# Shaping an antibody against a rhodanese-related sulfurtransferase

The target is a rhodanese-related sulfurtransferase from Anaerosporobacter, or possibly one domain of it. The site combines loops rich in charged residues with helices that expose methionine, leucine and tyrosine.

Target sequence: MTFYGIKYNRMVGDIMCFETISAKALNTYMQSSSYILIDLRDYADYRRGHIPTARSIPYDDLMNNINQLDKGKKYILYCDRGSMSMLMSKELCTLGYSVINIYGGIHAYRGVLER

Starting antibody Fv: VH: QVQLPESGPRLVKPSETLSLTCSVSGESINRIGLYWTWIRQHPGKGLEWIGNILDEDLADYSPSLKTRLTISIDTSKNQFYLRLNSATAADTAVYYCARFIDALFAETNDEDDGIVWGQGTTVTVSS VL: DIVMTQSPLSLPVTPGEPASISCRSSQSLLYYSRFNLLDWYLQKPGQSPQLLIYLVSNRASGVPDRFSGSGSGTYFTLKISRVEAEDVGVYYCMQDLNGRPTFGQGTKVEIK

Modelled complex:
């Protein structure tokens, strides 16, 4: 098993404090630990289909209530293509949260979706 | 330094398959976060995005070409490919491969700002 | 899908004078109520395109400050405060709102 997130963080000039993984790796991560999966898209998009077990917390709602997250938990974030979830991952990680970003977002996910 | 030379036949007969290879040097094609992209430019015309690939199973295609287009990747050779079936004279263009990074992602990670482009290869579809 | 329309398509300029190029999109490019996903590229004669401006108004590395971008929603503008001979080429706006980039038709800037 390769650590794609570690490779990516080492390719940039600054060391990132969060890991980025491919959508293909998600099931392995979810099976190996108690991650909380967060869907940052609008609730309407969430209802049309989301990754199994994901909680709906749209980007602005999470950003406005960031200090209400439990720092003792581990989070995996996604959005539609991975860019907004990366921005949120940087914010949370800087504040001391344990977070992982899914690059490519739900667009890159090929598994069964929940409704 | 990243380079993206394109290669393949410069002349393709109508109804045949247009096939191109992009050879990536200076970085691994197996890097997460990159979109390996094909863009073309018809003679005297502007730029047209035709598709990209994120990994072996994640290709996305221009709707106008989707039914004829396949983009694939071979991480062991550090290459990605364009295959356009049933070529017509309308497919005559300069074809560019490119490494695309989302602008929000580039800003956040202090990456290079924008697309790394190949030099382009001219493909003519003609009898 | 998203159509990008540039104006003018041809822009002859006198060196030292300002230039302005507009780009209109068929849909709002506003993403997550925060970012307009609009970039500008320059293709100099005989070269591959190069990034000038990303996210409407941010200059790419090495781009002189005589280049500036503005706009929001469906209407965007690239300005060159004083055109230099090295600025000739074709300027393209590009959007990537839905993961399927599309380009404007291009604006050819040339010295008259």
């Amino acid at each position: 098993m390769t650590f794609y997130g570690i490779k990516y963080n080492r390719m940039v000039g600054d060391i990132m404090c969060f890991e980025t993984i491919s959508a293909k790796a998600l099931n392995t991560y979810m099976q190996s630990s108690s991650y909380i999966l967060i869907d940052l898209r609008d609730y309407a998009d969430y209802r049309r289909g989301h990754i199994p077990t994901a909680r709906s917390i749209p980007y602005d709602d999470l950003m406005n209530n960031i200090n209400q997250l439990d720092k003792g938990k581990k989070y995996i974030l996604y959005c539609d293509r991975g860019s907004m979830s990366m921005l949120m991952s940087k914010e949370l990680c800087t504040l001391g949260y344990s977070v992982i970003n899914i690059y490519g977002g739900i667009h890159a996910y090929r598994g069964v979706l929940e409704r | 330094q990243v380079q993206l030379p394109e290669s393949g036949p410069r002349l393709v007969k109508p109804s045949e398959t247009l096939s191109l290879t992009c050879s990536v040097s200076g970085e691994s094609i197996n890097r997460i976060g990159l979109y390996w992209t094909w863009i073309r430019q018809h003679p005297g015309k502007g730029l047209e995005w035709i598709g990209n690939i994120l990994d072996e199973d994640l290709a996305d295609y221009s709707p106008s070409l989707k039914t004829r287009l396949t983009i694939s990747i071979d991480t062991s050779k550090n290459q990605f490919y364009l295959r356009l079936n049933s070529a017509t004279a309308a497919d005559t263009a300069v074809y560019y491969c490119a490494r695309f990074i989302d602008a929000l992602f580039a800003e956040t990670n202090d990456e290079d700002d924008g697309i790394v482009w190949g030099q382009g290869t001219t493909v003519t579809v003609s009898s | 899908d998203i159509v990008m329309t540039q104006s003018p398509l041809s822009l002859p300029v006198t060196p030292g004078e300002p230039a302005s190029i507009s780009c209109r999109s068929s849909q709002s490019l506003l993403y997550y109520s925060r970012f307009n996903l609009l970039d500008w590229y320059l293709q100099k004669p005989g070269q591959s395109p190069q990034l000038l401006i990303y996210l409407v108004s941010n200059r790419a590395s090495g781009v002189p400050d005589r280049f500036s971008g503005s706009g929001s929603g469906t209407y965007f503008t690239l300005k060159i405060s004083r055109v230099e001979a090295e600025d000739v080429g074709v300027y393209y706006c590009m959007q990537d709102l839905n993961g399927r980039p599309t380009f404007g038709q291009g604006t050819k800037v040339e010295i008259k």

Nothing here is measured: every structure and outcome is a prediction. Antibody residues carry H: or L: for the heavy or light chain and are numbered sequentially along each chain, while target residues have no prefix. Each step starts from the best design so far.

## Step 1: H:R31G/H:F105D/H:N109G

H:R31 rests against the target's Y8 and H:F105 against M86, which H:N109 only grazes. Are two glycines and an aspartate likely to reinforce the interaction?

No, it is predicted to stay about level, so the starting design remains. The antibody shifts, H:G31 loses Y8, H:D105 still meets M86, and H:D102 gains contact with S83. Neither large side chain seems essential at this stage.

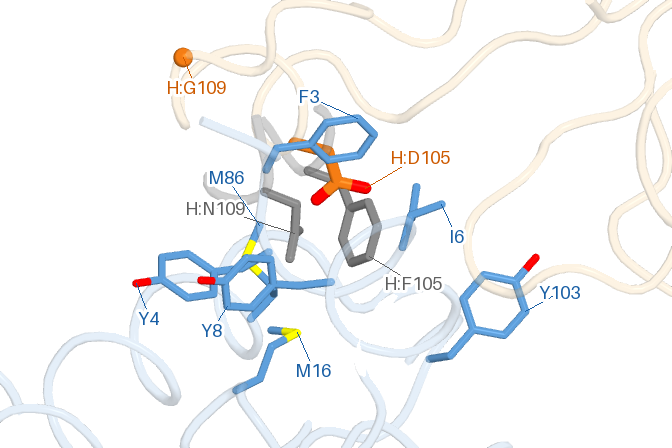
H:F105D and H:N109G near Y4, M86 and Y103, with old side chains gray, new ones orange and target residues blue. The close-ups each come from a single predicted structure, whose polar contacts are dashed; only those that persist from model to model count as bonds in the text.

## Step 2: H:D102G/L:Y32F/L:L97M

H:D102 forms a salt bridge with R81, L:L97 makes a backbone hydrogen bond to that same arginine, and L:Y32 lies against Y59 and M84. Could these mutations boost affinity?

No, predicted binding falls sharply, and the antibody cannot be placed reliably. Losing the charge that pairs with R81 is a plausible cause, though the three effects cannot be separated.

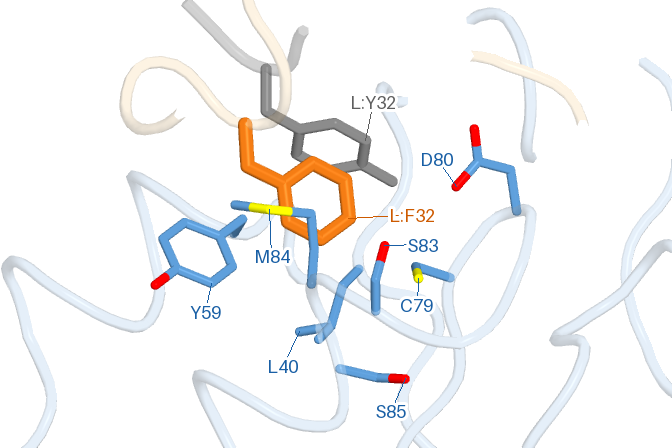
L:Y32F overlaid on the earlier pose, near Y59, D80 and M84.

## Step 3: H:D60Y/L:Y32M/L:L97Q

H:D60 brushes H107, L:Y32 contacts Y59 and M84, and L:L97 has its backbone bond to R81. Does this variant deserve priority among binders to make?

No, it is expected to bind far less well, and no dependable complex emerges. Flexible methionine may be a poor substitute for the flat tyrosine ring, but either other mutation could contribute.

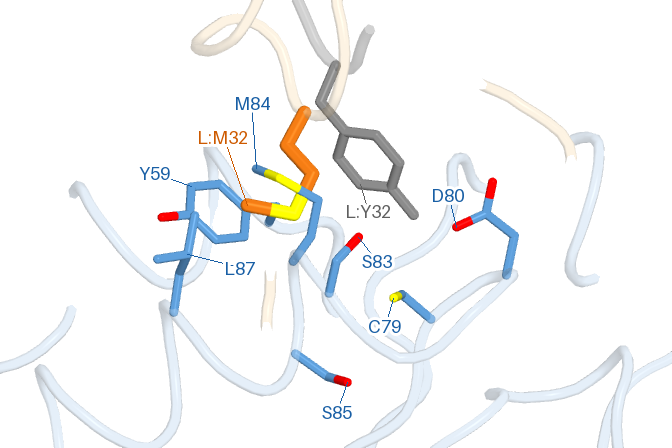
L:Y32M overlaid on the earlier pose, near Y59, C79 and M84.

## Step 4: H:L104I/H:F105L

In CDR-H3, H:L104 sits against S83 and H:F105 against M86. With isoleucine and leucine there, does the antibody attach better?

Yes, it is predicted to attach better, and both mutations are kept. H:I104 reaches L87 as well as S83, H:L105 touches both S83 and M86, and L:Y32 gains a hydrogen bond to D80. The pair probably fits this helix more closely while staying hydrophobic.

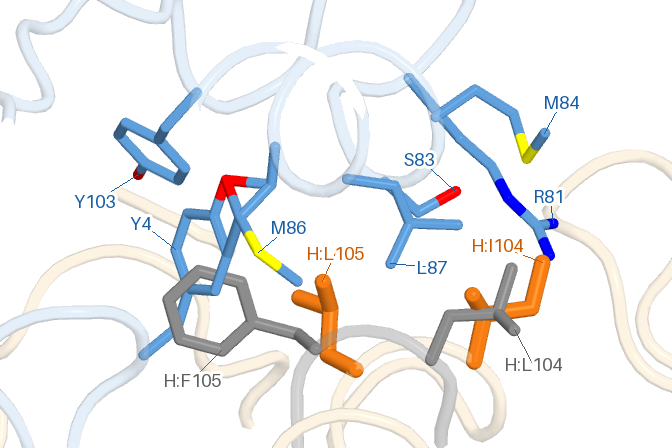
H:L104I and H:F105L beside S83, M86 and L87.

## Step 5: H:L105I/L:R34G/L:L37F

H:L105 covers S83 and M86, L:R34 leans on Y59 and pairs with the target's D60, and L:L37 skims R81. Is this combination likely to strengthen the interaction?

No, it likely undermines it severely, leaving no trustworthy model of the complex. Glycine cannot supply the arginine's salt bridge, and the reshaped hydrophobic side chains may add to the cost.

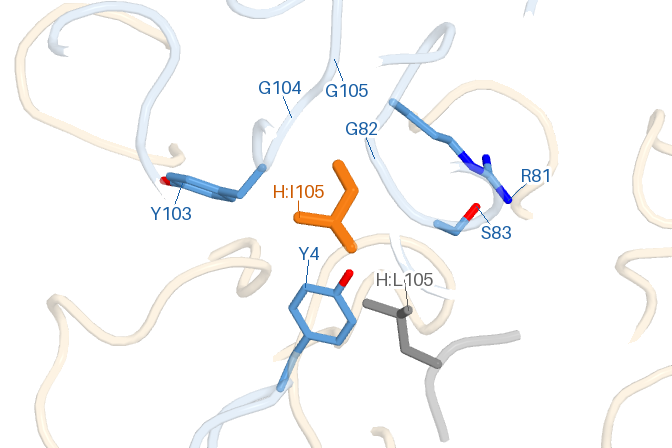
H:L105I overlaid on the earlier pose, near Y4, S83 and Y103.

## Step 6: L:Y32G/L:L37F

L:Y32 now hydrogen-bonds to D80 while touching Y59 and M84, and L:L37 has only marginal contact with R81. Could glycine and phenylalanine raise affinity?

No, computed binding is much weaker, and the antibody's position is uncertain. Glycine offers neither ring nor hydroxyl, which probably matters, although L:L37F may share the blame.

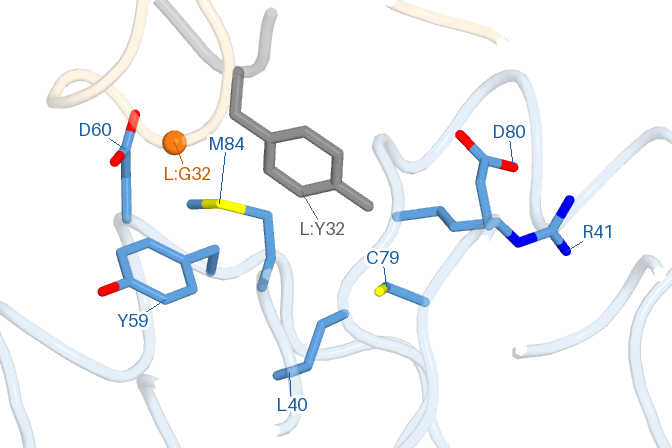
L:Y32G among Y59, D80 and M84.

## Step 7: H:I32L/L:Y32F

H:I32 in CDR-H1 lies against Y103, while L:Y32 in CDR-L1 engages Y59, M84 and D80. Should these two conservative mutations be prioritized?

No, predicted binding falls. L:F32 keeps Y59 and M84 and adds L40 and C79, but has no hydroxyl for D80. H:L32 leaves Y103, and the salt bridge from H:D55 to K24 disappears. The added nonpolar contact apparently fails to cover these losses.

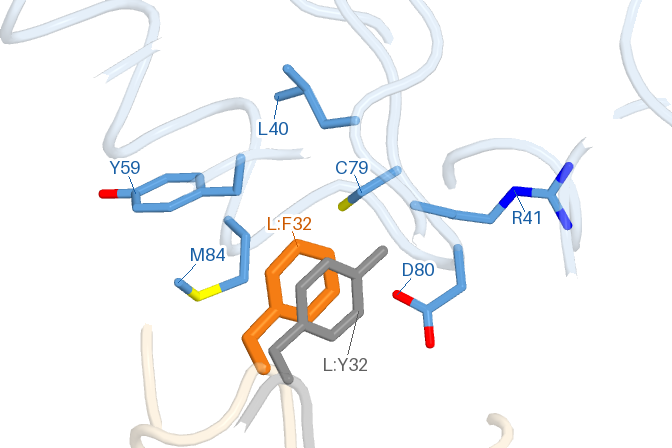
L:Y32F among L40, Y59, C79, D80 and M84.

## Step 8: H:D55G/H:I104T

H:D55 pairs with K24, and H:I104 nestles against S83 and L87. Does the antibody hold on better with glycine and threonine?

No, it is expected to hold far less well, with no clear binding orientation. Smaller, more polar threonine may suit L87 poorly, while glycine removes a charge and could loosen CDR-H2.

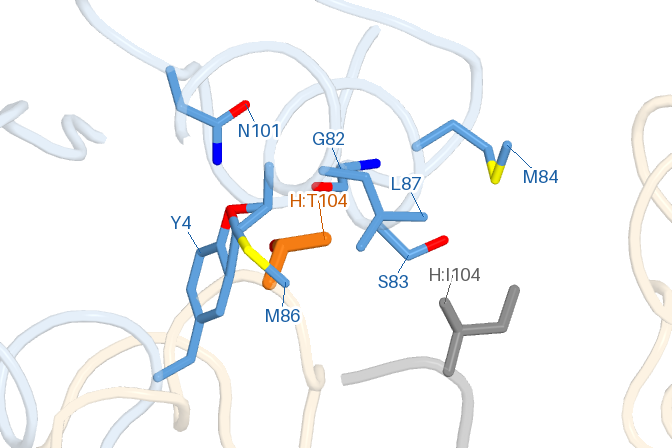
H:I104T overlaid on the earlier pose, near S83, M84 and L87.

## Step 9: L:F35R/L:L37F

L:F35 covers M84 and L87, while L:L37 just reaches R81. Are arginine and phenylalanine likely to reinforce the interface?

No, they are predicted to weaken it, so the step 4 design stands. L:R35 finds no lasting partner, the antibody moves, H:D55 trades K24 for K7, and L:Y31 loses its hydrogen bond to D80. A charged side chain probably suits this greasy patch poorly.

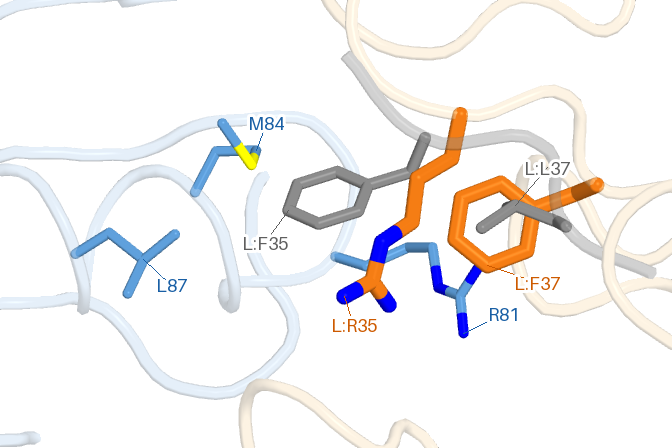
L:F35R and L:L37F with R81, M84 and L87.

## Step 10: H:L54M/H:T108S/L:G99E

H:L54 contacts Y103, H:T108 now contacts L87, and L:G99 lightly touches R81. Could these three mutations boost affinity?

Yes, predicted binding rises, and all three carry forward. In a shifted pose, H:M54 stays against Y103 and adds a backbone hydrogen bond to it, which may help. Yet H:S108 lets go of L87, H:D55 loses K24, H:I104 loses S83, and L:E99 sits near the like-charged D80. The contacts do not fully explain the gain.

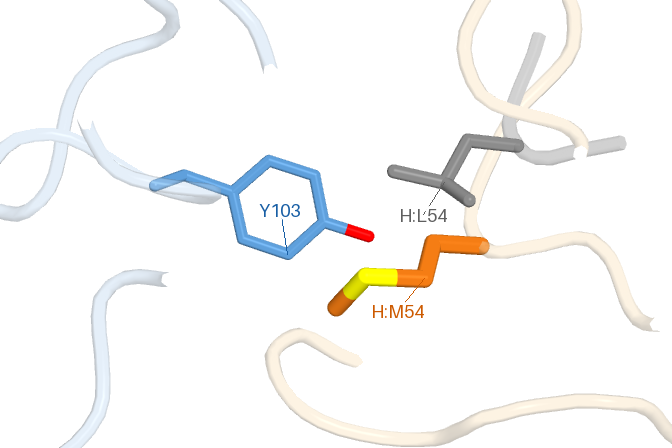
H:L54M beside Y103.

## Step 11: H:I32L/H:D102H/L:Y32G

H:I32 touches N9, T20 and Y103. H:D102 bonds with R81 and S83, and L:Y32 meets R41, Y59, M84 and D80. Is this variant one to prioritize?

No, computed binding drops steeply, and no arrangement is convincing. Losing both the negative charge beside R81 and the tyrosine beside D80 probably weakens the hold on this target loop.

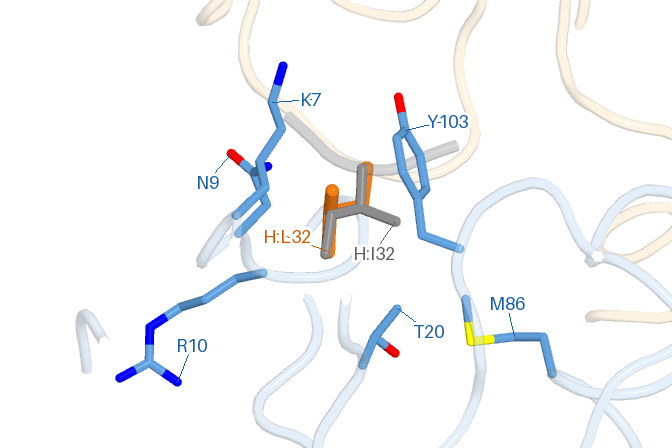
H:I32L overlaid on the earlier pose, near N9, T20 and Y103.

## Step 12: H:A106L/H:D110N/L:S33K

H:A106 and H:D110 have no persistent target contact, and L:S33 only grazes the target's D60. Does the antibody attach better after these mutations?

Yes, it is predicted to, and this becomes the best design so far. None of the new side chains gains a firm contact, but L:Y32 adds a hydrogen bond to the backbone of D80 and L:E99 gains one to H107, while H:M54 stops resting against Y103. The benefit may be indirect, through loop shape or charge.

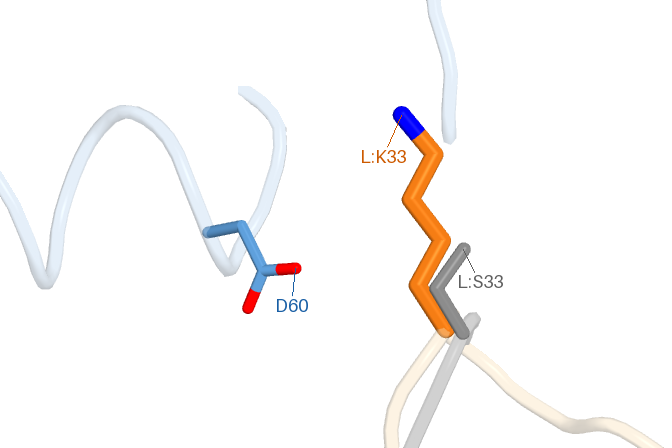
L:S33K near the target's D60.

## Step 13: H:L105F/H:L106A

H:L105 lies against S83 and M86, whereas H:L106 has no regular target partner. Is restoring both starting residues likely to reinforce the interaction?

No, it likely undermines it greatly, and the complex cannot be modelled with confidence. The starting design accommodated both residues, so their effect seems to depend on the surrounding mutations.

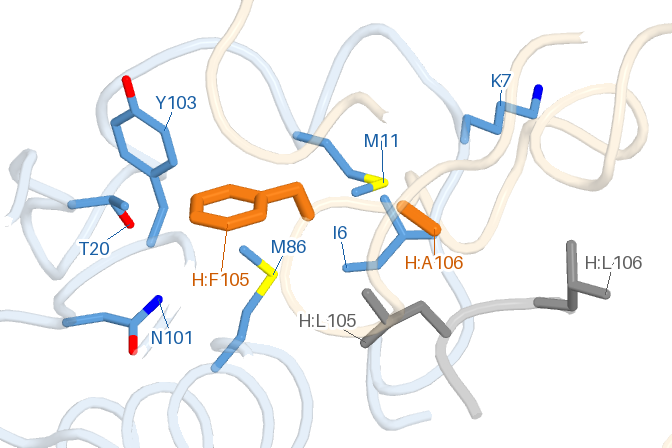
H:L105F and H:L106A overlaid on the earlier pose, near M86, N101 and Y103.

## Step 14: H:R31D/H:D102N/L:Y32D

H:R31 skims K7, Y8 and R10, and H:D102 holds R81 and S83. L:Y32 sits among R41, Y59, C79 and M84, bonded to D80. Could this set increase affinity?

No, predicted binding is far weaker, with no reliable placement. Asparagine cannot form the salt bridge to R81, and an aspartate replacing the tyrosine may repel D80.

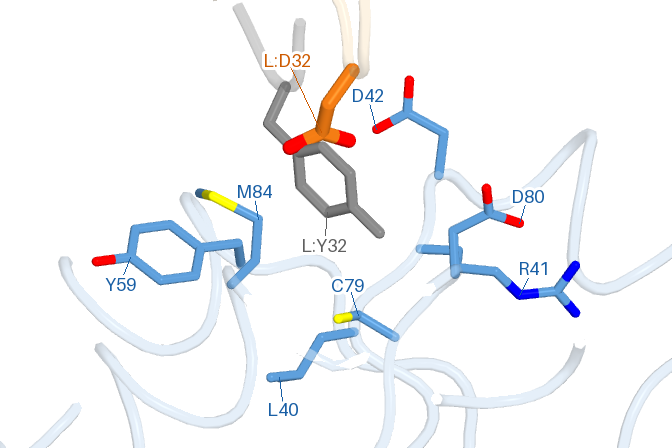
L:Y32D among R41, Y59, D80 and M84.

## Step 15: H:D102F/H:E107D

H:D102 pairs with R81 and hydrogen-bonds to S83, while H:E107 makes no stable target contact. Should this pair move up the list to make?

No, expected binding falls a long way. H:F102 still touches S83 but forms neither polar bond. The antibody shifts, separating H:L105 from M86 and breaking the bond from L:E99 to H107. Since H:D107 also lacks a partner, losing H:D102 is the likelier cause.

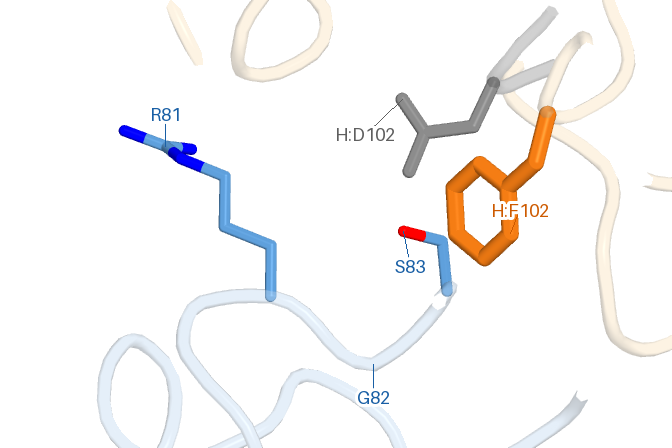
H:D102F beside R81, G82 and S83.

## Step 16: H:R99F/H:E107F/L:Y31R

L:Y31 hydrogen-bonds to D80 and R81 and lies against M84. Neither heavy-chain residue steadily touches the target. Does this variant attach more tightly?

No, it is predicted to attach much less well, even though L:R31 forms salt bridges with D42, D45 and D80. The pose changes, L:Y32 loses R41, and H:D55 loses a hydrogen bond to Y103. Charge pairing may not replace the ring's fit, or the phenylalanines may disturb CDR-H3.

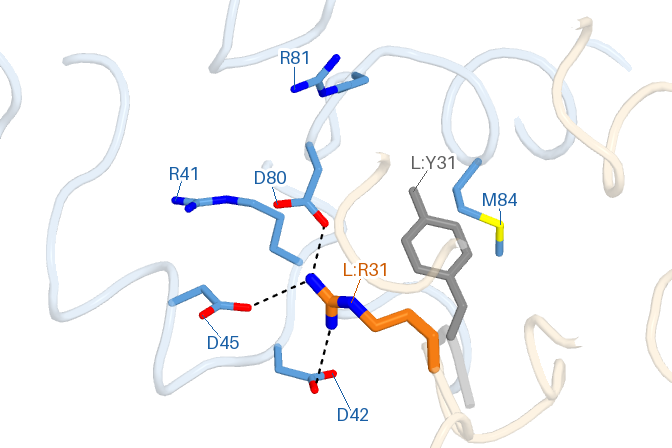
L:Y31R with D42, D45, D80 and R81.

## Step 17: H:L34K/H:L58P/L:Y32G

H:L34 has no consistent target contact, H:L58 rests on H107 and A108, and L:Y32 fills its niche beside Y59, D80 and M84. Are these mutations likely to reinforce binding?

No, they are predicted to weaken it greatly and are dropped. L:G32 merely brushes M84, H:P58 and H:K34 hold nothing steadily, and the antibody shifts, gaining R10 but losing bonds to H107 and R110. Stripping contacts from both chains probably accounts for much of the loss.

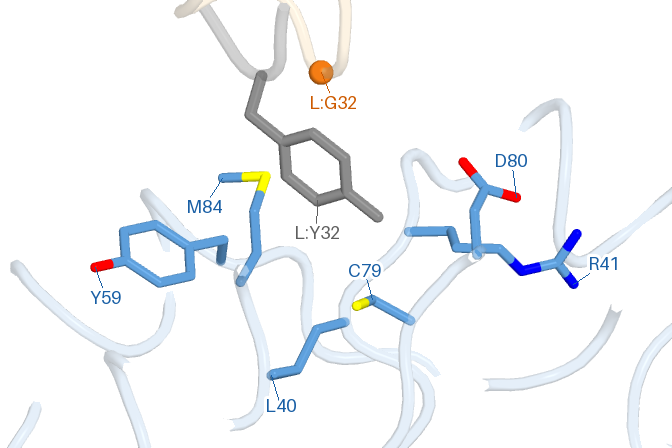
L:Y32G among R41, Y59, C79, D80 and M84.

## The final design and what the target wants

The overall best is the step 12 design, predicted to bind far better than the start. It carries H:L54M/H:L104I/H:F105L/H:A106L/H:T108S/H:D110N and L:S33K/L:G99E.

Final sequence: VH: QVQLPESGPRLVKPSETLSLTCSVSGESINRIGLYWTWIRQHPGKGLEWIGNIMDEDLADYSPSLKTRLTISIDTSKNQFYLRLNSATAADTAVYYCARFIDAILLESNNEDDGIVWGQGTTVTVSS VL: DIVMTQSPLSLPVTPGEPASISCRSSQSLLYYKRFNLLDWYLQKPGQSPQLLIYLVSNRASGVPDRFSGSGSGTYFTLKISRVEAEDVGVYYCMQDLNERPTFGQGTKVEIK

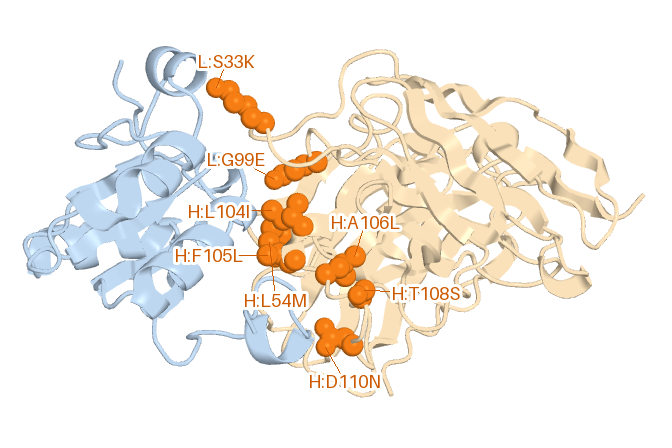
The final complex, with the target pale blue, the antibody pale orange and side chains that differ from the start as orange spheres.

The predictions favor a polar grip on D80 and R81: tyrosines at L:Y31 and L:Y32, combining ring contact with hydrogen bonding, and an aspartate at H:D102 for R81 and S83. L:D96 and L:L97 add backbone bonds to R81. On the neighboring helix, M84, M86 and L87 suit hydrophobic partners, supplied by H:I104, H:L105 and L:F35.

Around this core, the favored design pairs L:R34 with the target's D60 and H:D57 with K24. H:I32 and H:D55 meet Y103, while H:L58, H:D60 and L:E99 gather around H107.

The predictions argue against replacing L:Y32 or H:D102. Every variant that does so fares worse, although each carries other mutations too. They also suggest caution about placing charge against M84 and L87, cutting well-engaged side chains down to glycine, or assuming that new salt bridges will make up for a disturbed fit.